Engineer: The target is a DUF6950 family protein from Alphaproteobacteria, possibly one domain of it: MHLDDYLDAASRRPWIYGGGHDGWQGHDCTLFLANWAHSFGRGDPGVYRGSYATKEEAVAIIERARGLVPLIMTALVNVGWRGRDGDPQDGDIGVVVCDGIDVGAIRRGRRWIIADEHQLAHLPGNLFIRTVWHP

The starting nanobody is: QVQLQESGGGLVQAGGSLRLSCKASGITLGENVNTWYRQAPGKERELVALIFFDDFILTVDSVKGRFTISRDNVQNTVYLEMNNLKPEDTAVYYCNALSFEEEEAYWGQGTQVTVSS

Predicted structure:
Amino acid sequence: MHLDDYLDAASRRPWIYGGGHDGWQGHDCTLFLANWAHSFGRGDPGVYRGSYATKEEAVAIIERARGLVPLIMTALVNVGWRGRDGDPQDGDIGVVVCDGIDVGAIRRGRRWIIADEHQLAHLPGNLFIRTVWHP
Amino acid sequence: QVQLQESGGGLVQAGGSLRLSCKASGITLGENVNTWYRQAPGKERELVALIFFDDFILTVDSVKGRFTISRDNVQNTVYLEMNNLKPEDTAVYYCNALSFEEEEAYWGQGTQVTVSS
Repeated sequence: MHLDDYLDAASRRPWIYGGGHDGWQGHDCTLFLANWAHSFGRGDPGVYRGSYATKEEAVAIIERARGLVPLIMTALVNVGWRGRDGDPQDGDIGVVVCDGIDVGAIRRGRRWIIADEHQLAHLPGNLFIRTVWHP
Repeated sequence: QVQLQESGGGLVQAGGSLRLSCKASGITLGENVNTWYRQAPGKERELVALIFFDDFILTVDSVKGRFTISRDNVQNTVYLEMNNLKPEDTAVYYCNALSFEEEEAYWGQGTQVTVSS
């Protein structure tokens, strides 16, 4: 799937923590990333899909995993993504720092794209990068 | 050389129990994430359960209450205890270990679990 086609479809996807009853009825900030990675046909990296339903449950999972990087790395490496040395490329997934907070994002051009409750938001491409993965 | 060796699969009647084991060499399981996946014919490989640091465990809803993942750091072995087995649990079960340091996933060869009605 082309990145722009995915982002267009994702911009219309309902916000549902954990993705809903079957995990595929909507997305949240992490399932936005997992759904993109899943489109590469190497299996579903959404390891927590359908296992939570509230913001509080999602936050607890991140805390127990000791942060967003270990959580996302576990999901992506298990479906064949690898750490990238060098500049991010279109379609890469990264953890970047925005206003002191780790956020998971997809690289598009000179921006980082995130999902929030209302829309896909575009963050500056020069944010501090904790790590980046490519397919 | 990292190796993961699964054992404990087999044929069992519905309602029965099995305990899968995955012994690791070349990697320390307790410092990493360990996961059990399964793959039924014609389906994607799917997560069953995983164990993180400090015994943080996640189990998918379809097996919650029936399957339990655990890890023995002295034996460098991860387990999956499967109770009240159903025909839907029939699959090849794979042990997985992820090294955060190396950003690498290691897979066992898989063990067949077959649940007859």

With each chain numbered sequentially, how does it sit?

Analyst: CDR2 lies against target Val47, Tyr48 and Arg64 through Arg66, while CDR3 covers the helical residues Pro70, Met73, Thr74 and Val77. The framework hydrogen-bonds to target His38 and Asn78. All structures and binding effects here are computed, not measured.

Engineer: That design is our reference until something beats it. What does the first round, Glu103Gln/Ala105Pro, do?

Analyst: It is expected to make little difference, so the reference stays. These CDR3 positions still touch target Met73 and Val77 respectively, and residue 103 trades a hydrogen bond with the target's Gly83 backbone for one with Trp133.

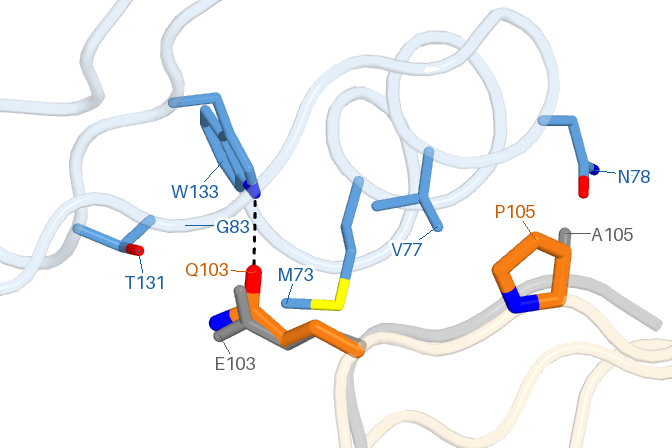
Glu103Gln/Ala105Pro near target Met73, Val77 and Trp133, with old side chains gray, new ones orange and target residues blue. These views use one predicted model apiece and draw its polar contacts as dashes; the discussion ignores those that don't recur across predictions.

Engineer: And Phe53Gly/Glu103Gln?

Analyst: This is expected to hurt badly, and no reliable binding arrangement emerges. Glycine removes the CDR2 ring resting on target Arg66 and may loosen the loop. Gln103 is tolerated alongside Pro105, so I suspect the glycine, though it isn't isolated.

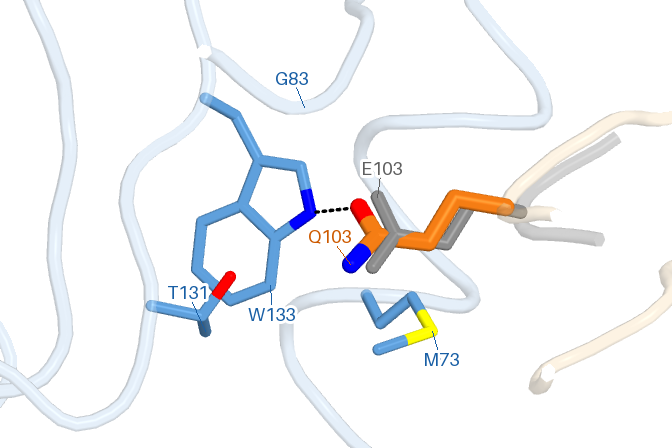
Glu103Gln near target Met73, Gly83 and Trp133.

Engineer: What about Val33Asn/Phe52Trp?

Analyst: The pair is expected to hurt greatly. In the reference, CDR1's Val33 and CDR2's Phe52 both meet target Thr74, with Phe52 also on Ala65. The variant cannot be placed with confidence; added polarity and bulk may disturb that shared patch.

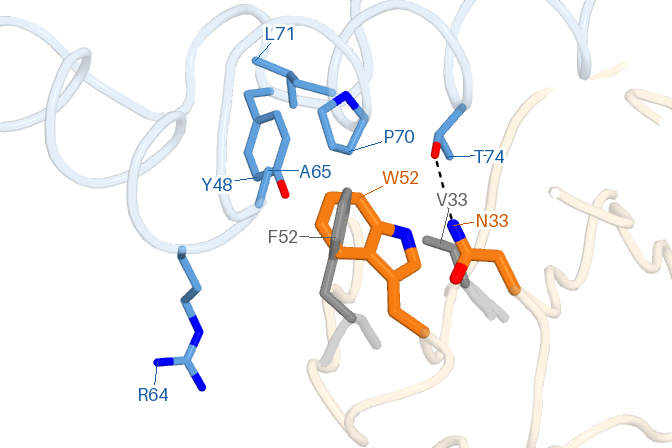
Val33Asn/Phe52Trp near target Ala65, Pro70 and Thr74.

Engineer: How does Leu50His/Leu98Phe fare?

Analyst: It is expected to help, and becomes the reference. In CDR2, Leu50 touches target Val47, whereas His50 lies against Tyr48 and hydrogen-bonds to it. In CDR3, Phe98 keeps leucine's contacts with target Thr74 and Val77, and its broader ring reaches Met73. Either replacement could supply the gain. Meanwhile, target Arg66 switches salt-bridge partners from binder Asp54 to Glu31 and Asp55.

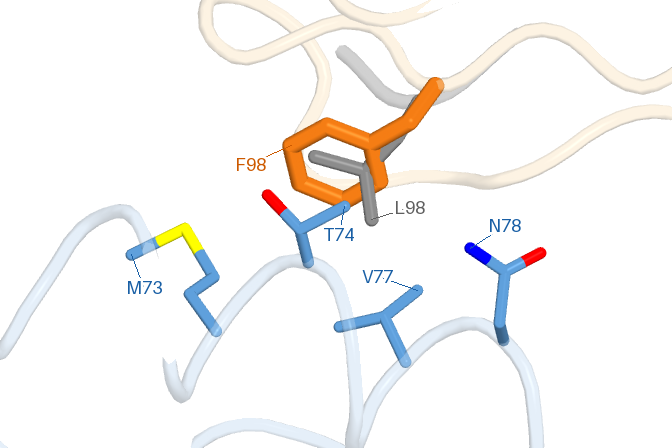
Leu98Phe near target Met73, Thr74 and Val77.

Engineer: From there, Phe100Leu/Glu103Gln?

Analyst: That is expected to hurt severely. The reference has Phe100 on target Pro70 and Glu103 on Met73, but the variant's placement is uncertain. Aromatic rings stack well against proline, which leucine may fail to match.

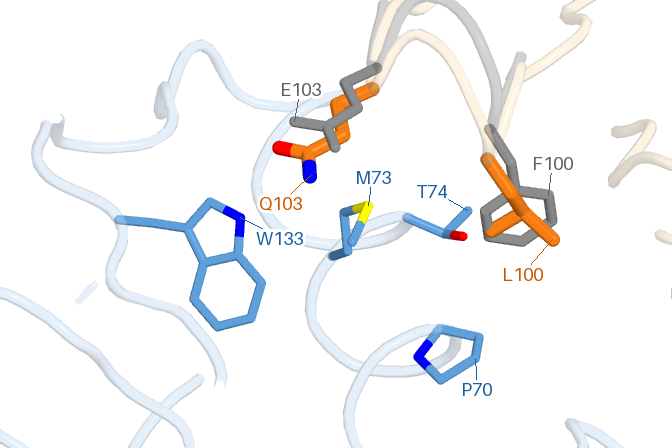
Phe100Leu/Glu103Gln near target Pro70 and Met73.

Engineer: What happens with His50Trp/Glu103Phe?

Analyst: Together they are expected to hurt a great deal, leaving no dependable model of the complex. Tryptophan may be too large to reproduce histidine's bond to target Tyr48, while phenylalanine replaces a flexible, charged side chain beside target Met73.

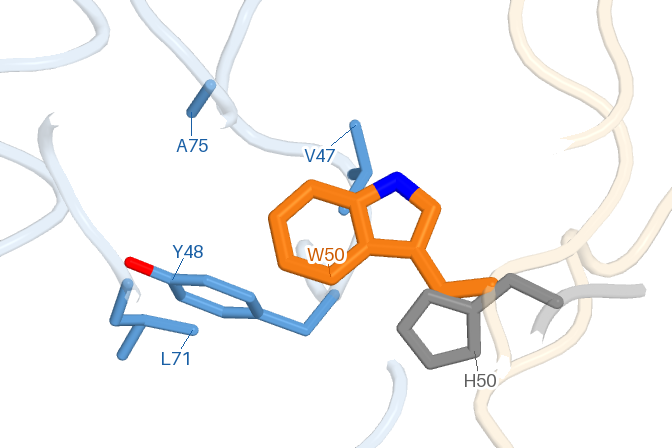
His50Trp near target Val47 and Tyr48.

Engineer: And Phe56Leu/Phe100Trp?

Analyst: This round is expected to hurt sharply. In CDR2, Leu56 keeps target Tyr48 and Arg64 but loses Ile61, and binder Glu31 loses its salt bridge. Yet Trp100 extends from target Pro70 onto Met73 and Thr74, so the contacts don't readily explain so large a drop.

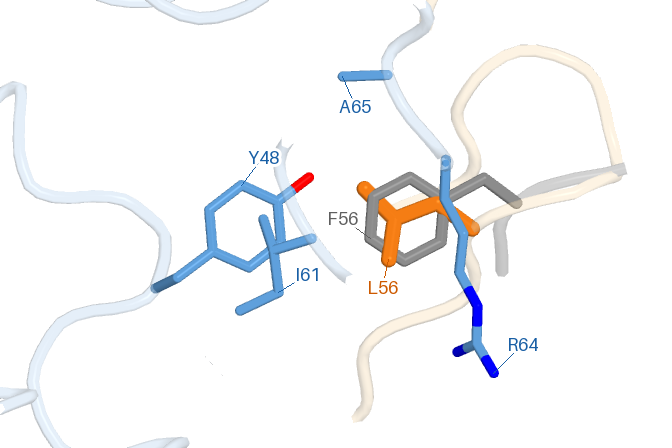
Phe56Leu near target Tyr48, Ile61 and Arg64.

Engineer: What of Phe56Asn/Phe98Ile?

Analyst: These replacements are expected to hurt heavily. Asn56 only grazes target Arg64, giving up the ring's packing there and on Tyr48 and Ile61. Ile98 retains target Thr74 but loses Met73 and Val77. Thinner hydrophobic contact at both patches is a plausible cause.

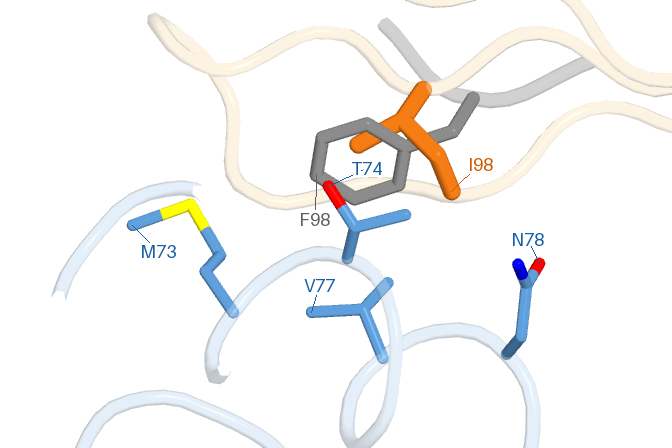
Phe98Ile near target Met73, Thr74 and Val77.

Engineer: How about Phe56Pro/Glu104Tyr?

Analyst: This pair is expected to help, and both carry forward into the reference. Pro56 exchanges the ring's packing for a backbone hydrogen bond to target Arg64. Nearby, binder Asp55 moves its salt bridge to Arg64 and binder Ile57 meets target Tyr48, suggesting that proline reshapes the loop. In CDR3, Glu104 merely brushes target Val77, while Tyr104 rests on Arg82. The credit can't be divided.

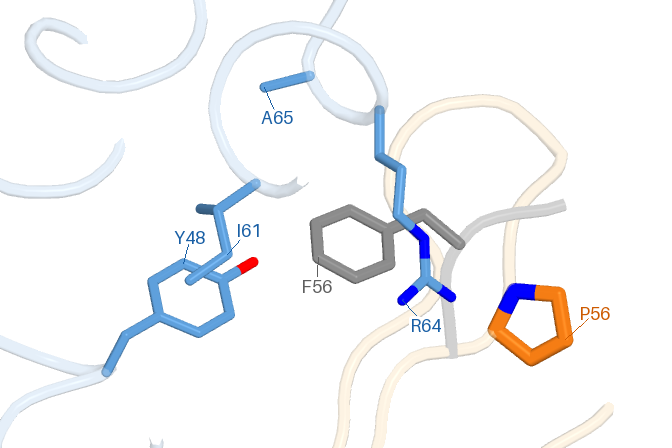
Phe56Pro near target Tyr48, Ile61 and Arg64.

Engineer: From there, Asp55Ser/Phe98Arg?

Analyst: It is expected to hurt badly, with no trustworthy placement. Serine removes the charge paired with target Arg64, and arginine brings a charge to the largely nonpolar patch around target Met73 and Val77. Either could be costly.

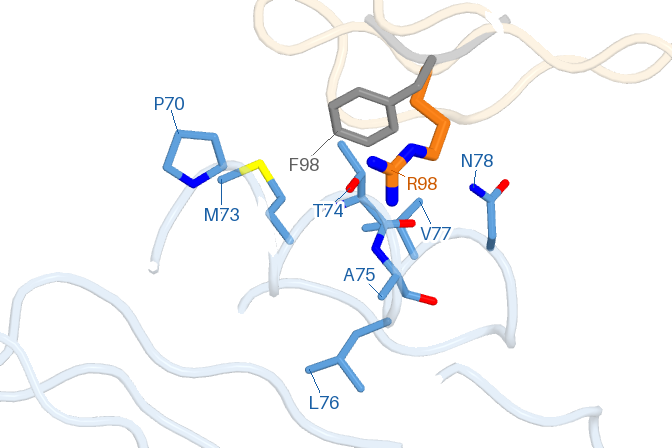
Phe98Arg, laid onto the reference's pose, near target Met73, Thr74 and Val77.

Engineer: What does Phe53Glu/Thr59Tyr do?

Analyst: These CDR2 replacements are expected to hurt greatly. Glu53 makes a salt bridge with target Arg66 but gives up the ring's packing across Ala65, Arg66 and Pro70. Tyr59 loses threonine's contact with target Tyr48, and binder Phe52 leaves target Pro70 and Thr74. The charge pair apparently cannot repay those losses.

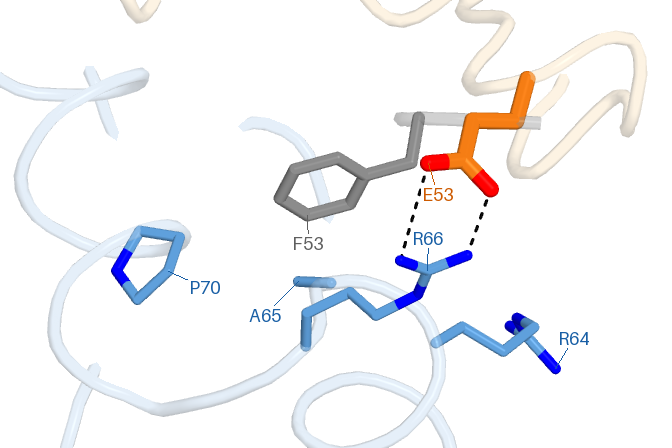
Phe53Glu near target Ala65, Arg66 and Pro70.

Engineer: And Asp54Leu/Phe100Asn?

Analyst: The combination is expected to hurt severely, and its contacts can't be assigned reliably. In the reference, CDR2's Asp54 hardly reaches target Arg66, whereas Phe100 covers target Pro70 and Thr74. Losing that ring seems the likelier cause, though leucine could also alter its own loop.

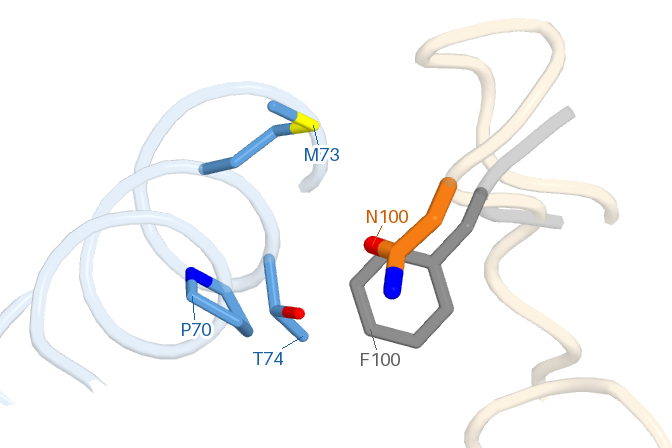
Phe100Asn near target Pro70 and Thr74.

Engineer: How does Phe52Met/Tyr104Val compare?

Analyst: It is expected to hurt, though less drastically. Phe52 spans target Ala65, Pro70, Leu71 and Thr74, while methionine keeps only Ala65. Val104 loses target Arg82 and just skims Val77. Both sites probably benefit from a broad, flat ring.

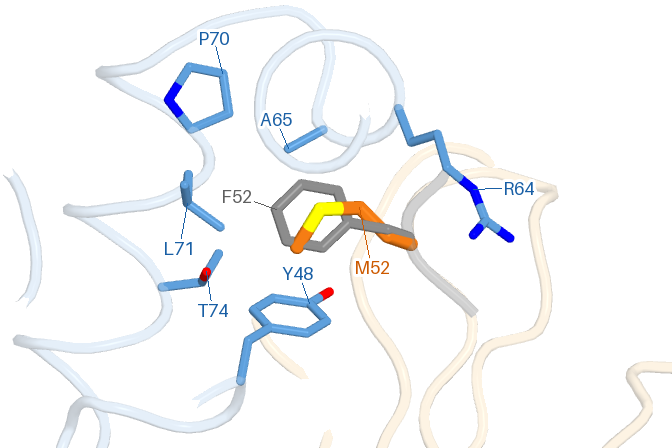
Phe52Met near target Ala65, Pro70, Leu71 and Thr74.

Engineer: What about Phe53Asp/Asp55Asn?

Analyst: This round is expected to hurt a great deal. Asp53 trades the ring's packing for a salt bridge with target Arg66, and neutral Asn55 touches target Arg64 without the former charge pairing. As with glutamate, an acid at 53 seems a poor substitute, although neither is tried alone.

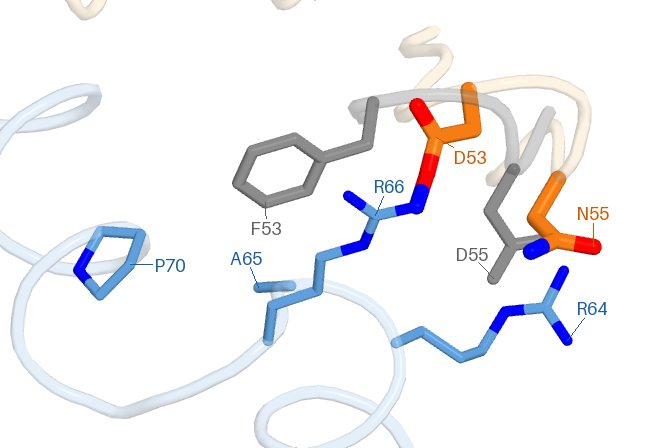
Phe53Asp/Asp55Asn near target Arg64, Arg66 and Pro70.

Engineer: And Phe53Pro/Glu103Ser?

Analyst: They are expected to hurt heavily, and no convincing complex emerges. Proline removes the aromatic surface against target Ala65, Arg66 and Pro70 while restricting the backbone; serine may be too short to reach target Met73.

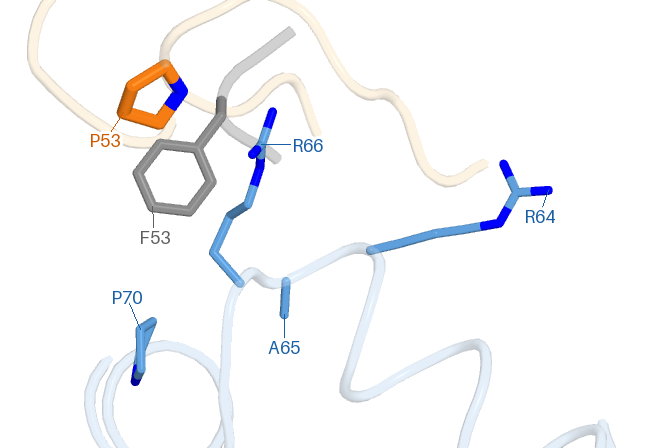
Phe53Pro near target Ala65, Arg66 and Pro70.

Engineer: Which design comes out best?

Analyst: The one carrying Leu50His/Phe56Pro/Leu98Phe/Glu104Tyr, predicted to be far better than the start, with a confidently modelled interface: QVQLQESGGGLVQAGGSLRLSCKASGITLGENVNTWYRQAPGKERELVAHIFFDDPILTVDSVKGRFTISRDNVQNTVYLEMNNLKPEDTAVYYCNAFSFEEEYAYWGQGTQVTVSS

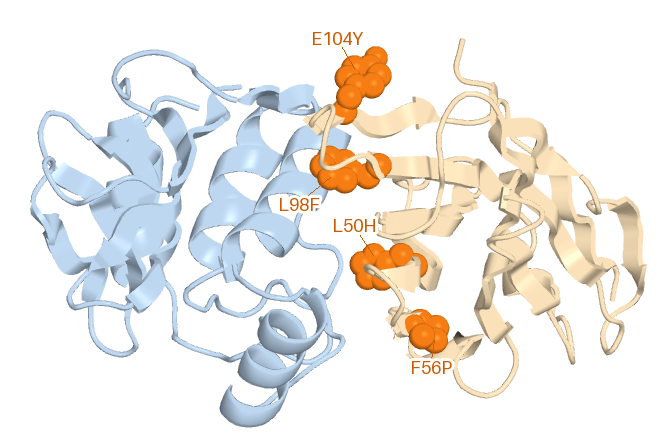
The final complex, with the target pale blue, the binder pale orange and the replaced side chains as orange spheres.

Engineer: So what does this target want from a binder?

Analyst: The predictions favor aromatic rings over its nonpolar surface: binder Phe52 and Phe53 around target Ala65 and Pro70, Phe100 on Pro70 and Thr74, and Phe98 across Met73, Thr74 and Val77. Around that core, they favor binder His50 hydrogen-bonding to target Tyr48, an acidic Asp55 and the Pro56 backbone engaging Arg64, and Tyr104 against Arg82. Binder Tyr37 and Asn96 hydrogen-bond to target Asn78, and Glu44 to His38.

They disfavor swapping the core rings for smaller or charged side chains, even for a new salt bridge, and every variant adding tryptophan at 50, 52 or 100 fares much worse. Because the replacements come in pairs, each preference at a single position remains an inference.